# Changing a minibinder against a core-binding domain protein

The target was a core-binding (CB) domain-containing protein from Hyphomicrobiales.

Target sequence: MKLIDVIDAYLSLQLSLGMRFESAHRLLRQFARAMGDVRMDEIRPQNVAEFLRGAGPLSATWALKHSVLSGLYRFAIAIQLVNGR

Starting binder sequence: MSKEELEGLKELMKKKLKSPEEFEKFKEKLVKYYVNDGFVESEEKAESILKNLDREALILDLKFYAGEDEEFYEDIIKLLKEN

Predicted structure:
Amino acid sequence: MKLIDVIDAYLSLQLSLGMRFESAHRLLRQFARAMGDVRMDEIRPQNVAEFLRGAGPLSATWALKHSVLSGLYRFAIAIQLVNGR
Amino acid sequence: MSKEELEGLKELMKKKLKSPEEFEKFKEKLVKYYVNDGFVESEEKAESILKNLDREALILDLKFYAGEDEEFYEDIIKLLKEN
Repeated sequence: MKLIDVIDAYLSLQLSLGMRFESAHRLLRQFARAMGDVRMDEIRPQNVAEFLRGAGPLSATWALKHSVLSGLYRFAIAIQLVNGR
Repeated sequence: MSKEELEGLKELMKKKLKSPEEFEKFKEKLVKYYVNDGFVESEEKAESILKNLDREALILDLKFYAGEDEEFYEDIIKLLKEN
């Protein structure tokens, strides 16, 4: 499944639950731009680590990025289980 | 974001967060912002991220991400003015 499609589905779920998600969505779009036009299973761990680190080792920004990406990946796993293997 | 805008943000933070009381009050606002805007799932997680940051470390962290995200910059300005 393409990364951008997973992000779009994740945003739609969060908005349907009445949640504000604007900053997390912007961060996920930054992630999509950094990864490119890829499937989610094509994303290598080193590419994720580079995105988390950004321009330098800043602990709060790293933790925010990690938290948002963790949510995306948990969602991706959940939709994979719902839609079968 | 311009260098001038980011330096202006840094100076505003230094001015608004001078006392320990102002700093802790701002962190409380930042916790709510991180949760409400979807960065983290709970206030406990946001508090954990912020609990060991001193003022200078937090200022640098916020300035860094404000340079990556203009809407974040604007949100931080609003939180500072409310502090």

All structures and effects described here came from a computer's prediction and assessment of the interface, not from measurement.

## Variant 1: E41->N/E71->R

In the starting binder, loop residue E41 grazed target S67 and R74, while E71 in helix 5 lay against target R26 and formed a salt bridge with it. Predicted affinity was far lower, and no reliable pose emerged. An arginine facing target R26 probably replaced attraction with repulsion, though E41->N may have contributed.

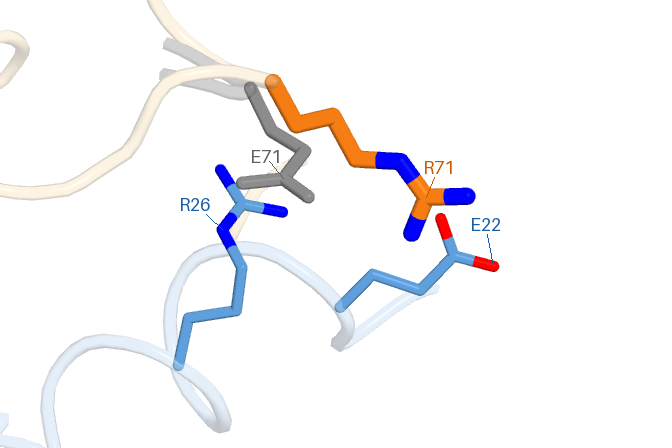
E71->R laid onto the earlier pose, with the old side chain gray, the new one orange, and target E22 and R26 blue. The close-ups each come from a single predicted structure, whose polar contacts are dashed; the text follows the consensus of the predictions, so the two can differ.

## Variant 2: Y34->I/D61->V/D69->Y

Binder Y34 in helix 2 rested on target L64, and D61 in helix 4 hydrogen-bonded to the backbone of target S59, A60 and T61. Loop residue D69 made a salt bridge with target R26 and a hydrogen bond to target Q30. The changes were predicted to impair binding severely, leaving the binder's placement uncertain. Losing two carboxylates with polar partners was a likely cause.

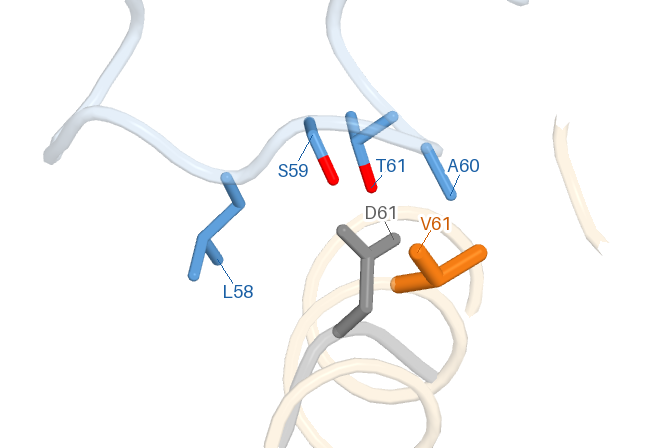
D61->V superimposed on the earlier pose, beside target L58, S59, A60 and T61.

## Variant 3: Y33->D/D61->P

Binder Y33 in helix 2 only brushed target S23, whereas D61 held the backbone of target S59 to T61. Predicted affinity fell steeply, and the starting design remained the running best. No dependable complex was modelled, but proline cannot reproduce aspartate's hydrogen bonds and may also have distorted helix 4.

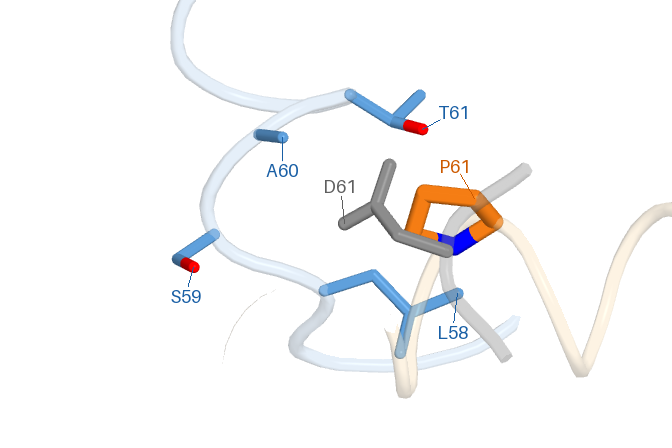
D61->P placed on the earlier pose, near target L58 through T61.

## Variant 4: D37->E/Y65->L

Binder D37 in helix 2 formed a salt bridge with target R20 and hydrogen bonds with target S23 and A24. Y65 in helix 4 leaned on target T61. Predicted affinity was much higher, and this variant became the running best.

E37 kept the aspartate's contacts, adding packing against target R20 and a hydrogen bond to the backbone of target S23. Binder N36 gained backbone hydrogen bonds with target R20 and F21, while L65 only skimmed the target. Hydrogen bonds to target S59 and Q30 were lost. Glutamate's extra reach plausibly helped, although neither change was tested alone.

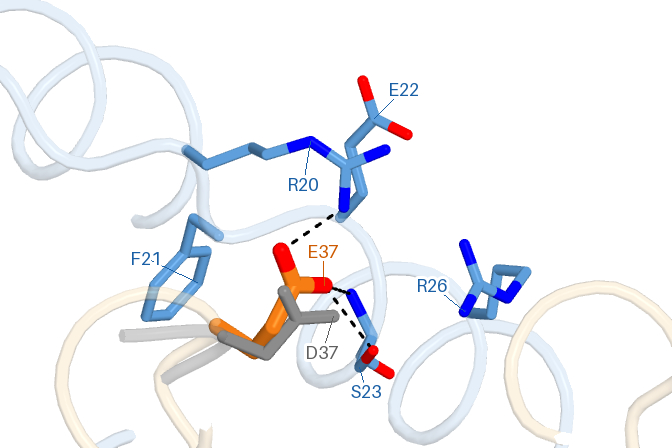
D37->E with target R20, F21, E22, S23 and R26.

## Variant 5: V40->S/L65->Q/F72->R

All three binder residues made light contact: loop residue V40 with target L64 and S67, L65 with target T61, L64 and K65, and F72 in helix 5 with target R26. Their replacement lowered predicted affinity greatly, with no trustworthy pose. Polar side chains may have weakened the binder's hydrophobic packing, and R72 may have repelled target R26.

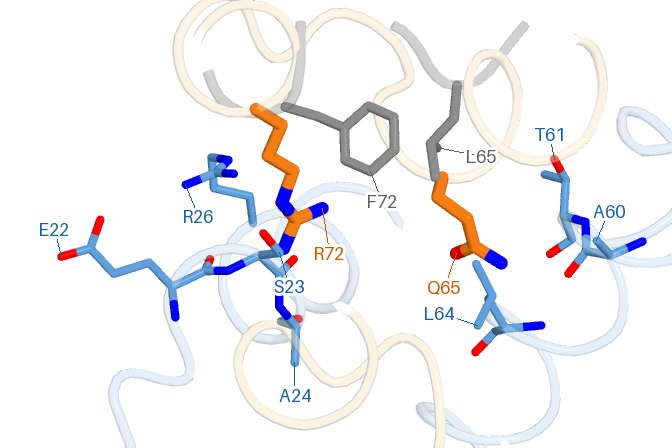
L65->Q and F72->R overlaid on the earlier pose, with target residues including R26, T61 and L64.

## Variant 6: E37->F/D61->N

Binder E37 engaged target R20, S23 and A24, and D61 hydrogen-bonded to target A60 and T61. This pair was predicted to impair binding heavily. The pose was unresolved, but phenylalanine has no side-chain hydrogen bonds to offer, and neutral asparagine generally accepts them less strongly than aspartate. Either loss could have mattered.

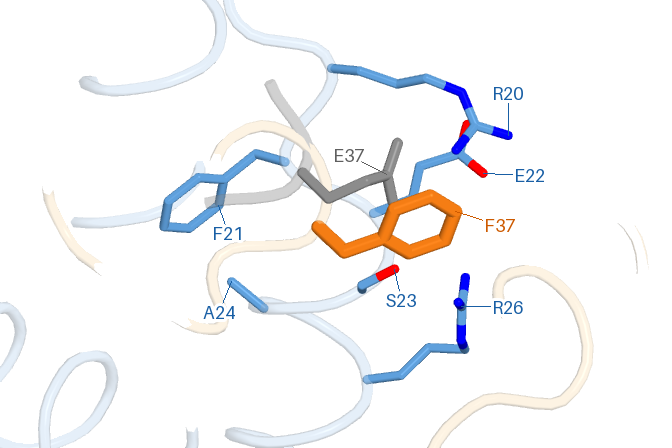
E37->F set on the earlier pose, among target R20 through A24 and R26.

## Variant 7: F64->M/E68->L

In binder helix 4, F64 sat against target A55, L58 and T61, and E68 formed a salt bridge with target K65. Predicted affinity dropped far below that of the running best, and the binder could not be placed reliably. Leucine cannot pair with a lysine's charge, a possible reason that could not be separated from F64->M.

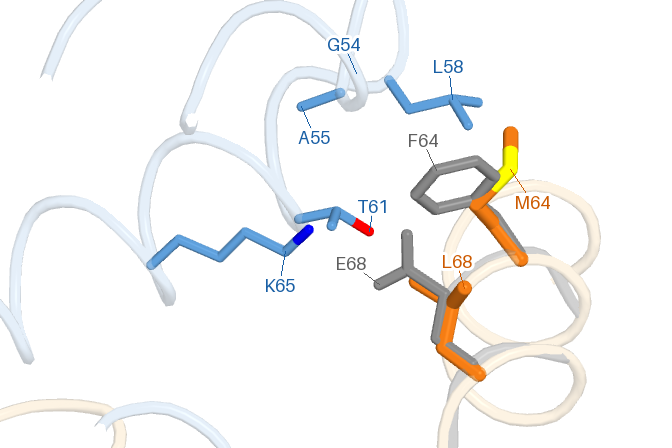
F64->M and E68->L mapped onto the earlier pose, with target G54, A55, L58, T61 and K65.

## Variant 8: E37->R/D61->S

Binder E37 was paired with target R20, and D61 with the backbone of target A60 and T61. The result was a much lower predicted affinity, without a credible pose. Arginine would bring a like charge toward target R20, and serine was probably too short to replace the aspartate's network.

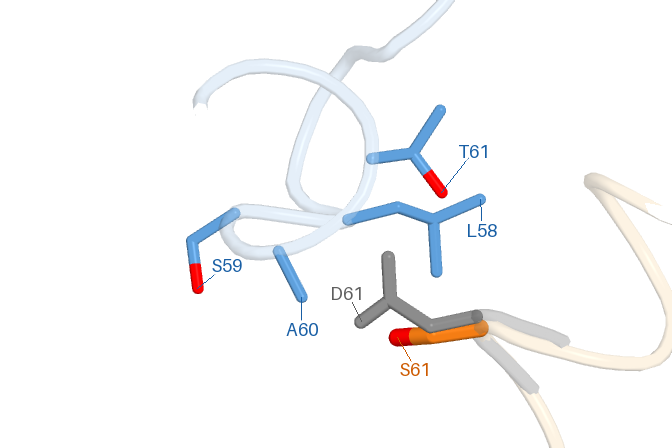
D61->S laid over the earlier pose, next to target L58 through T61.

## Variant 9: E37->L/F64->L

Binder E37 made polar contacts with target R20 and S23, while F64 covered target A55, L58 and T61. The two leucines were predicted to impair binding sharply. No pose was dependable, but a nonpolar residue at position 37 would forfeit the carboxylate's bonds, which may explain part of the loss.

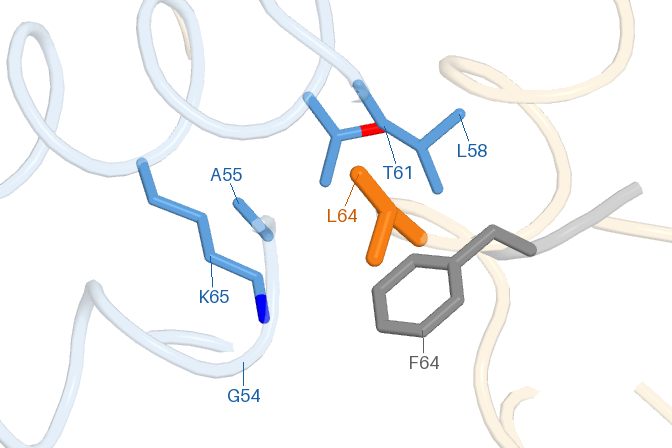
Binder F64->L superimposed on the earlier pose, facing target A55, L58 and T61.

## Variant 10: Y34->N/V40->L

Binder Y34 rested against target L64, and V40 lightly touched target L64 and S67. Predicted affinity was far lower, and the new contacts could not be established. Small, polar asparagine was probably a poor substitute for a ring against leucine, though a bulkier residue 40 might also have crowded the loop.

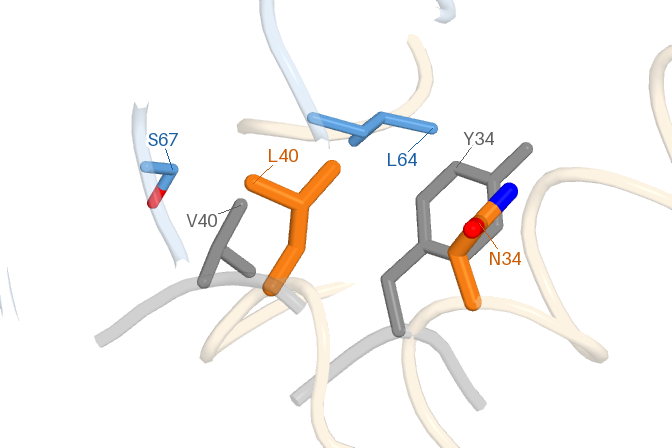
Y34->N and V40->L beside target L64 and S67.

## Variant 11: N36->Q/G38->V

Binder N36 in helix 2 shared backbone hydrogen bonds with target R20 and F21. G38, in the following loop, grazed target M19, F21, A24 and V68. A large fall in predicted affinity followed, with no settled pose. Glycine permits tight turns and close approaches, either of which branched valine could have prevented.

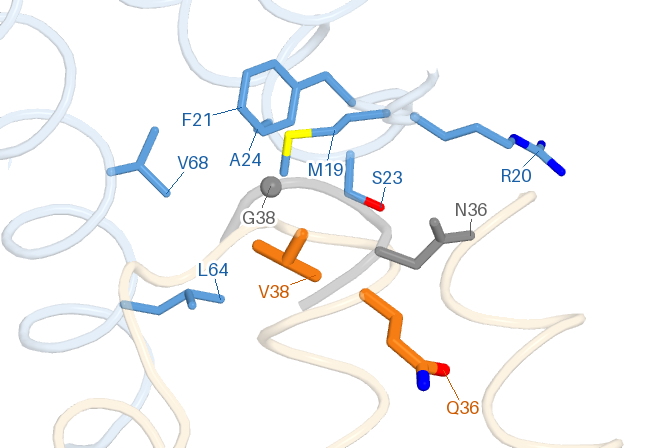
N36->Q and G38->V with target residues including M19, R20, F21, A24 and V68.

## Variant 12: I49->Y/F64->L

Binder I49 in helix 3 lay on target A60 and A63, and F64 on target A55, L58 and T61. Predicted affinity was lower, so variant 4 remained the running best.

Y49 kept both alanine contacts and reached target L64, while the binder's new leucine met target G54, A55 and T61. Elsewhere, N36 lost its backbone bonds to the target and E37 its packing against target R20. The larger tyrosine may have shifted the binder, but the contacts did not establish a cause.

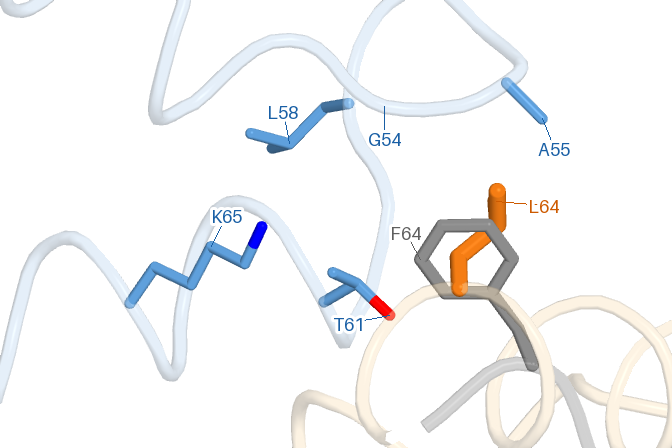
Binder F64->L among target G54, A55, L58, T61 and K65.

## Variant 13: D54->S/F64->E

Binder loop residue D54 had no consistent target contact, while F64 lay against target A55, L58 and T61. Together the changes were predicted to improve binding, and both were carried forward.

E64 only skimmed target R53 through G56 and T61, and the backbone of binder E68 gained a hydrogen bond to target Q30. The N36 and E37 contacts lost in variant 12 disappeared here too, suggesting they were dispensable. Glutamate may have suited the neighbourhood of target R53, but no salt bridge appeared, and the contacts left the gain largely unexplained.

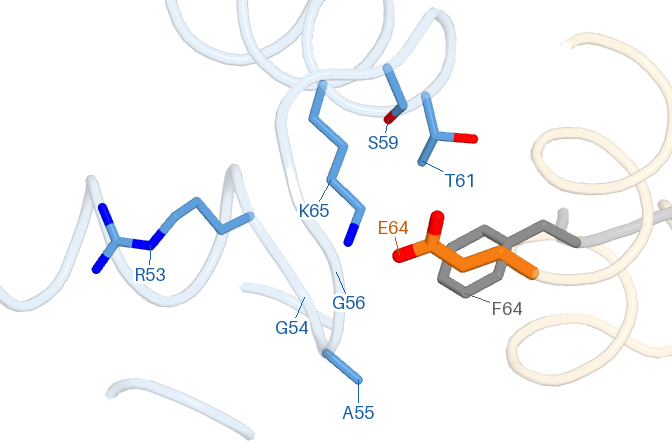
Binder F64->E near target R53 through G56, S59, T61 and K65.

## Variant 14: Y34->F/N36->Y

Binder Y34 leaned on target L64, and N36 now only brushed target F21. Predicted affinity was essentially unchanged, and variant 13 stayed the running best.

F34 preserved the leucine contact, suggesting that the hydroxyl was unnecessary. Y36 restored the backbone bonds with target R20 and F21 and lay against that arginine, with which binder E37 regained its salt bridge. These extra contacts brought no net predicted benefit.

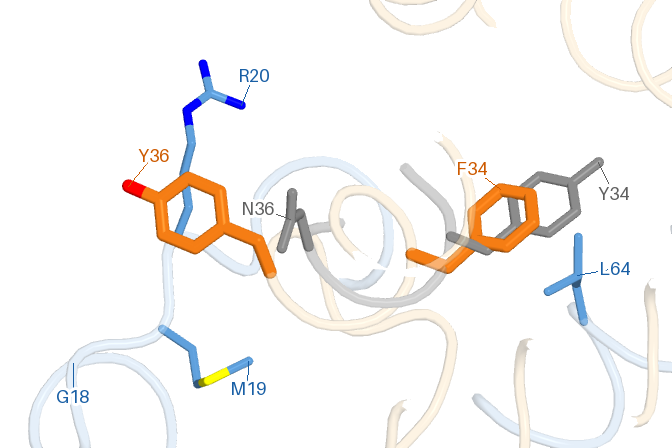
Y34->F and N36->Y with target G18, M19, R20 and L64.

## Variant 15: E37->P/E68->M

Binder E37 hydrogen-bonded to target S23 and A24, close to the like charge of target E22. E68 paired with target K65 and bonded through its backbone to target Q30. The changes were predicted to impair binding greatly, and no reliable complex emerged. Removing both carboxylates probably hurt, and proline, lacking an amide hydrogen, may also have disrupted the local backbone.

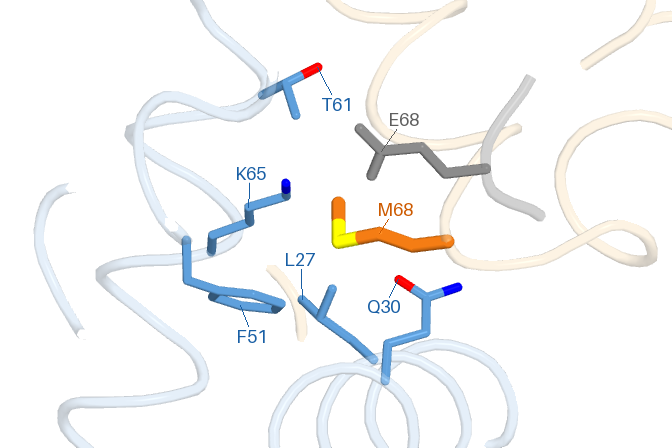
E68->M overlaid on the earlier pose, with target L27, Q30, F51, T61 and K65.

## Variant 16: E28->K/L65->F/G67->D

Binder E28 in helix 2 and G67 in helix 4 had no lasting target contacts, and L65 grazed target T61 and L64. Predicted affinity was higher, making this the new running best.

F65 settled against target T61, and binder D69 regained its hydrogen bond to target Q30. The backbones of binder D61 and E68 each lost a hydrogen bond to the target. The ring may have filled space better than leucine, and replacing glycine may have steadied helix 4. A ring alone was not a sure explanation, since the original tyrosine also contacted target T61 and was removed in an improved variant.

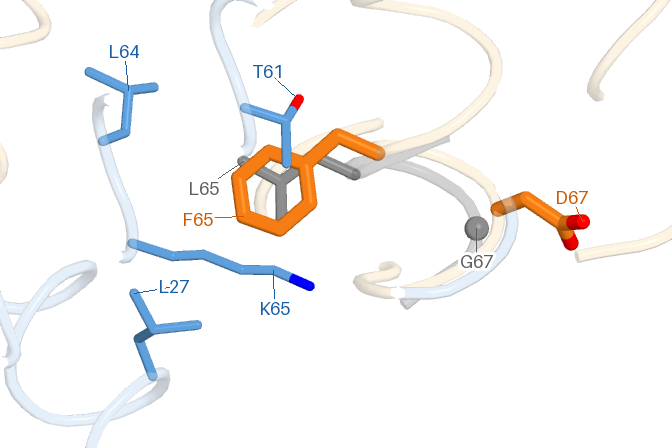
Binder L65->F and G67->D with target L27, T61, L64 and K65.

## Variant 17: L50->A/E71->D

Binder L50 in helix 3 made marginal contact with target A60, while E71 lay along target R26 in a salt bridge. Predicted affinity came out much lower.

D71 retained both interactions with the arginine, A50 had no stable target contact, and binder F72 gained packing against target L64. These small differences did not explain the loss. Trimming L50 may have left a cavity within the binder, or the shorter acid may have paired less favorably.

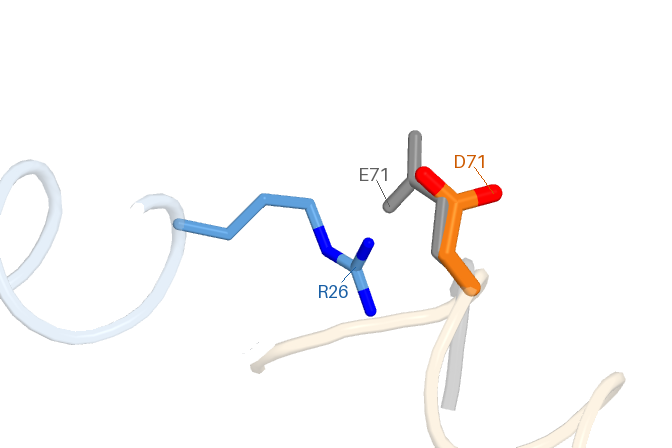
E71->D beside target R26.

## Variant 18: F39->M/D61->A/F72->Y

Binder loop residue F39 nestled against target S23 and L64, with its backbone hydrogen-bonded to target S67. D61 bonded to target S59, A60 and T61, and F72 brushed target R26. The trio was predicted to impair binding severely, leaving no convincing pose. Alanine's inability to make the aspartate's bonds was a plausible cause, though the other changes could have contributed.

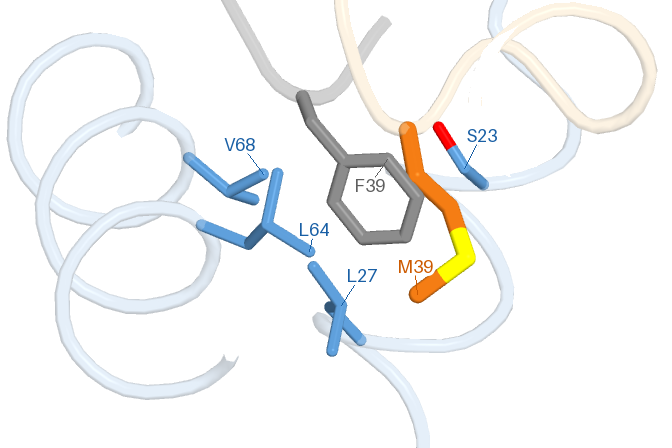
F39->M with target S23, L27, L64 and V68.

## Variant 19: F39->L/F72->M

Binder F39 contacted target S23, L64 and S67, and F72 just reached target R26. With both rings replaced, predicted affinity was lower, and the changes were not kept.

L39 retained the same partners, and M72 grazed target S23 and R26. Contacts with target R20 and F21 returned, but binder I49 lost its packing against target A60 and A63, and D61 its bond to the backbone of target A60. The smaller side chains may have let the binder tilt away from that patch.

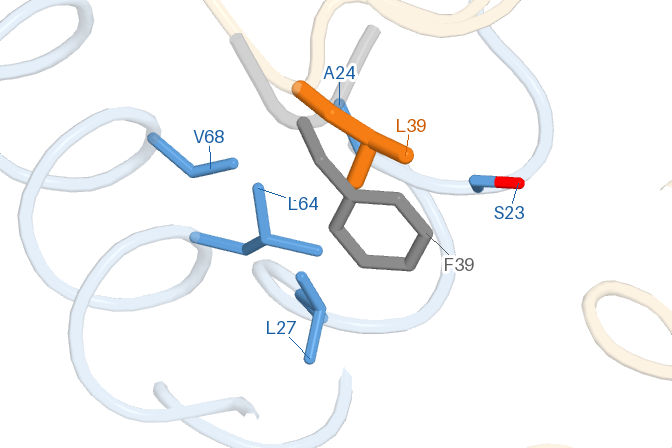
F39->L among target S23, A24, L27, L64 and V68.

## The resulting design: E28->K/D37->E/D54->S/F64->E/Y65->F/G67->D

Variant 16 was the best overall, combining its own changes with those retained from variants 4 and 13. Its interface was modelled confidently, and its predicted affinity was far higher than that of the start.

Final binder sequence: MSKEELEGLKELMKKKLKSPEEFEKFKKKLVKYYVNEGFVESEEKAESILKNLSREALILDLKEFADEDEEFYEDIIKLLKEN

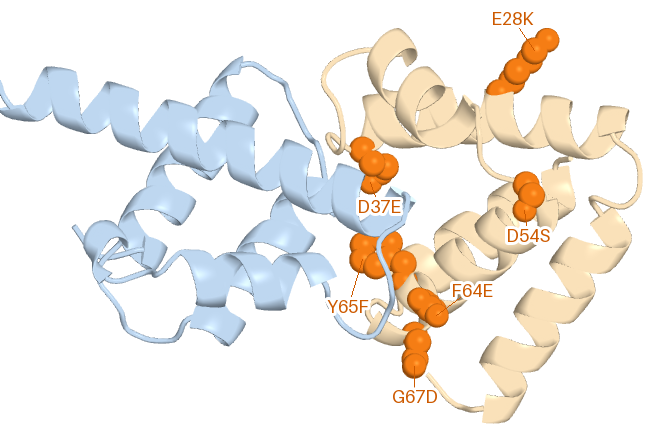
The whole final complex, with the target pale blue, the binder pale orange and the side chains that differ from the start as orange spheres.

## What the predictions favored

Because changes always came in groups, preferences at single positions remained inferences. The predictions chiefly favored two acidic hydrogen-bonding anchors: glutamate at binder position 37, against target S23 and A24, and aspartate at 61, against target S59 to T61. Every variant that removed either carboxylate had far lower predicted affinity. Further binder acids met the target's positive charges: E41 paired with target R74, E68 with target K65, and both D69 and E71 with target R26.

Hydrophobic residues supplied the rest. The favored design placed rings at binder positions 34 and 39 against target L64, isoleucine at 49 against target A60 and A63, and phenylalanine at 65 against target T61. Position 34 appeared to accept tyrosine or phenylalanine, and binder position 64 did not need a hydrophobic side chain. Extra contacts with target R20 and F21 were no reliable guide to improvement.

The predictions argued against putting arginine near target R20 or R26, neutralizing the salt-bridging acids, or placing proline at either anchor. They also favored keeping the binder's G38 small and preserving its V40, L50 and F72, even though these made little contact with the target.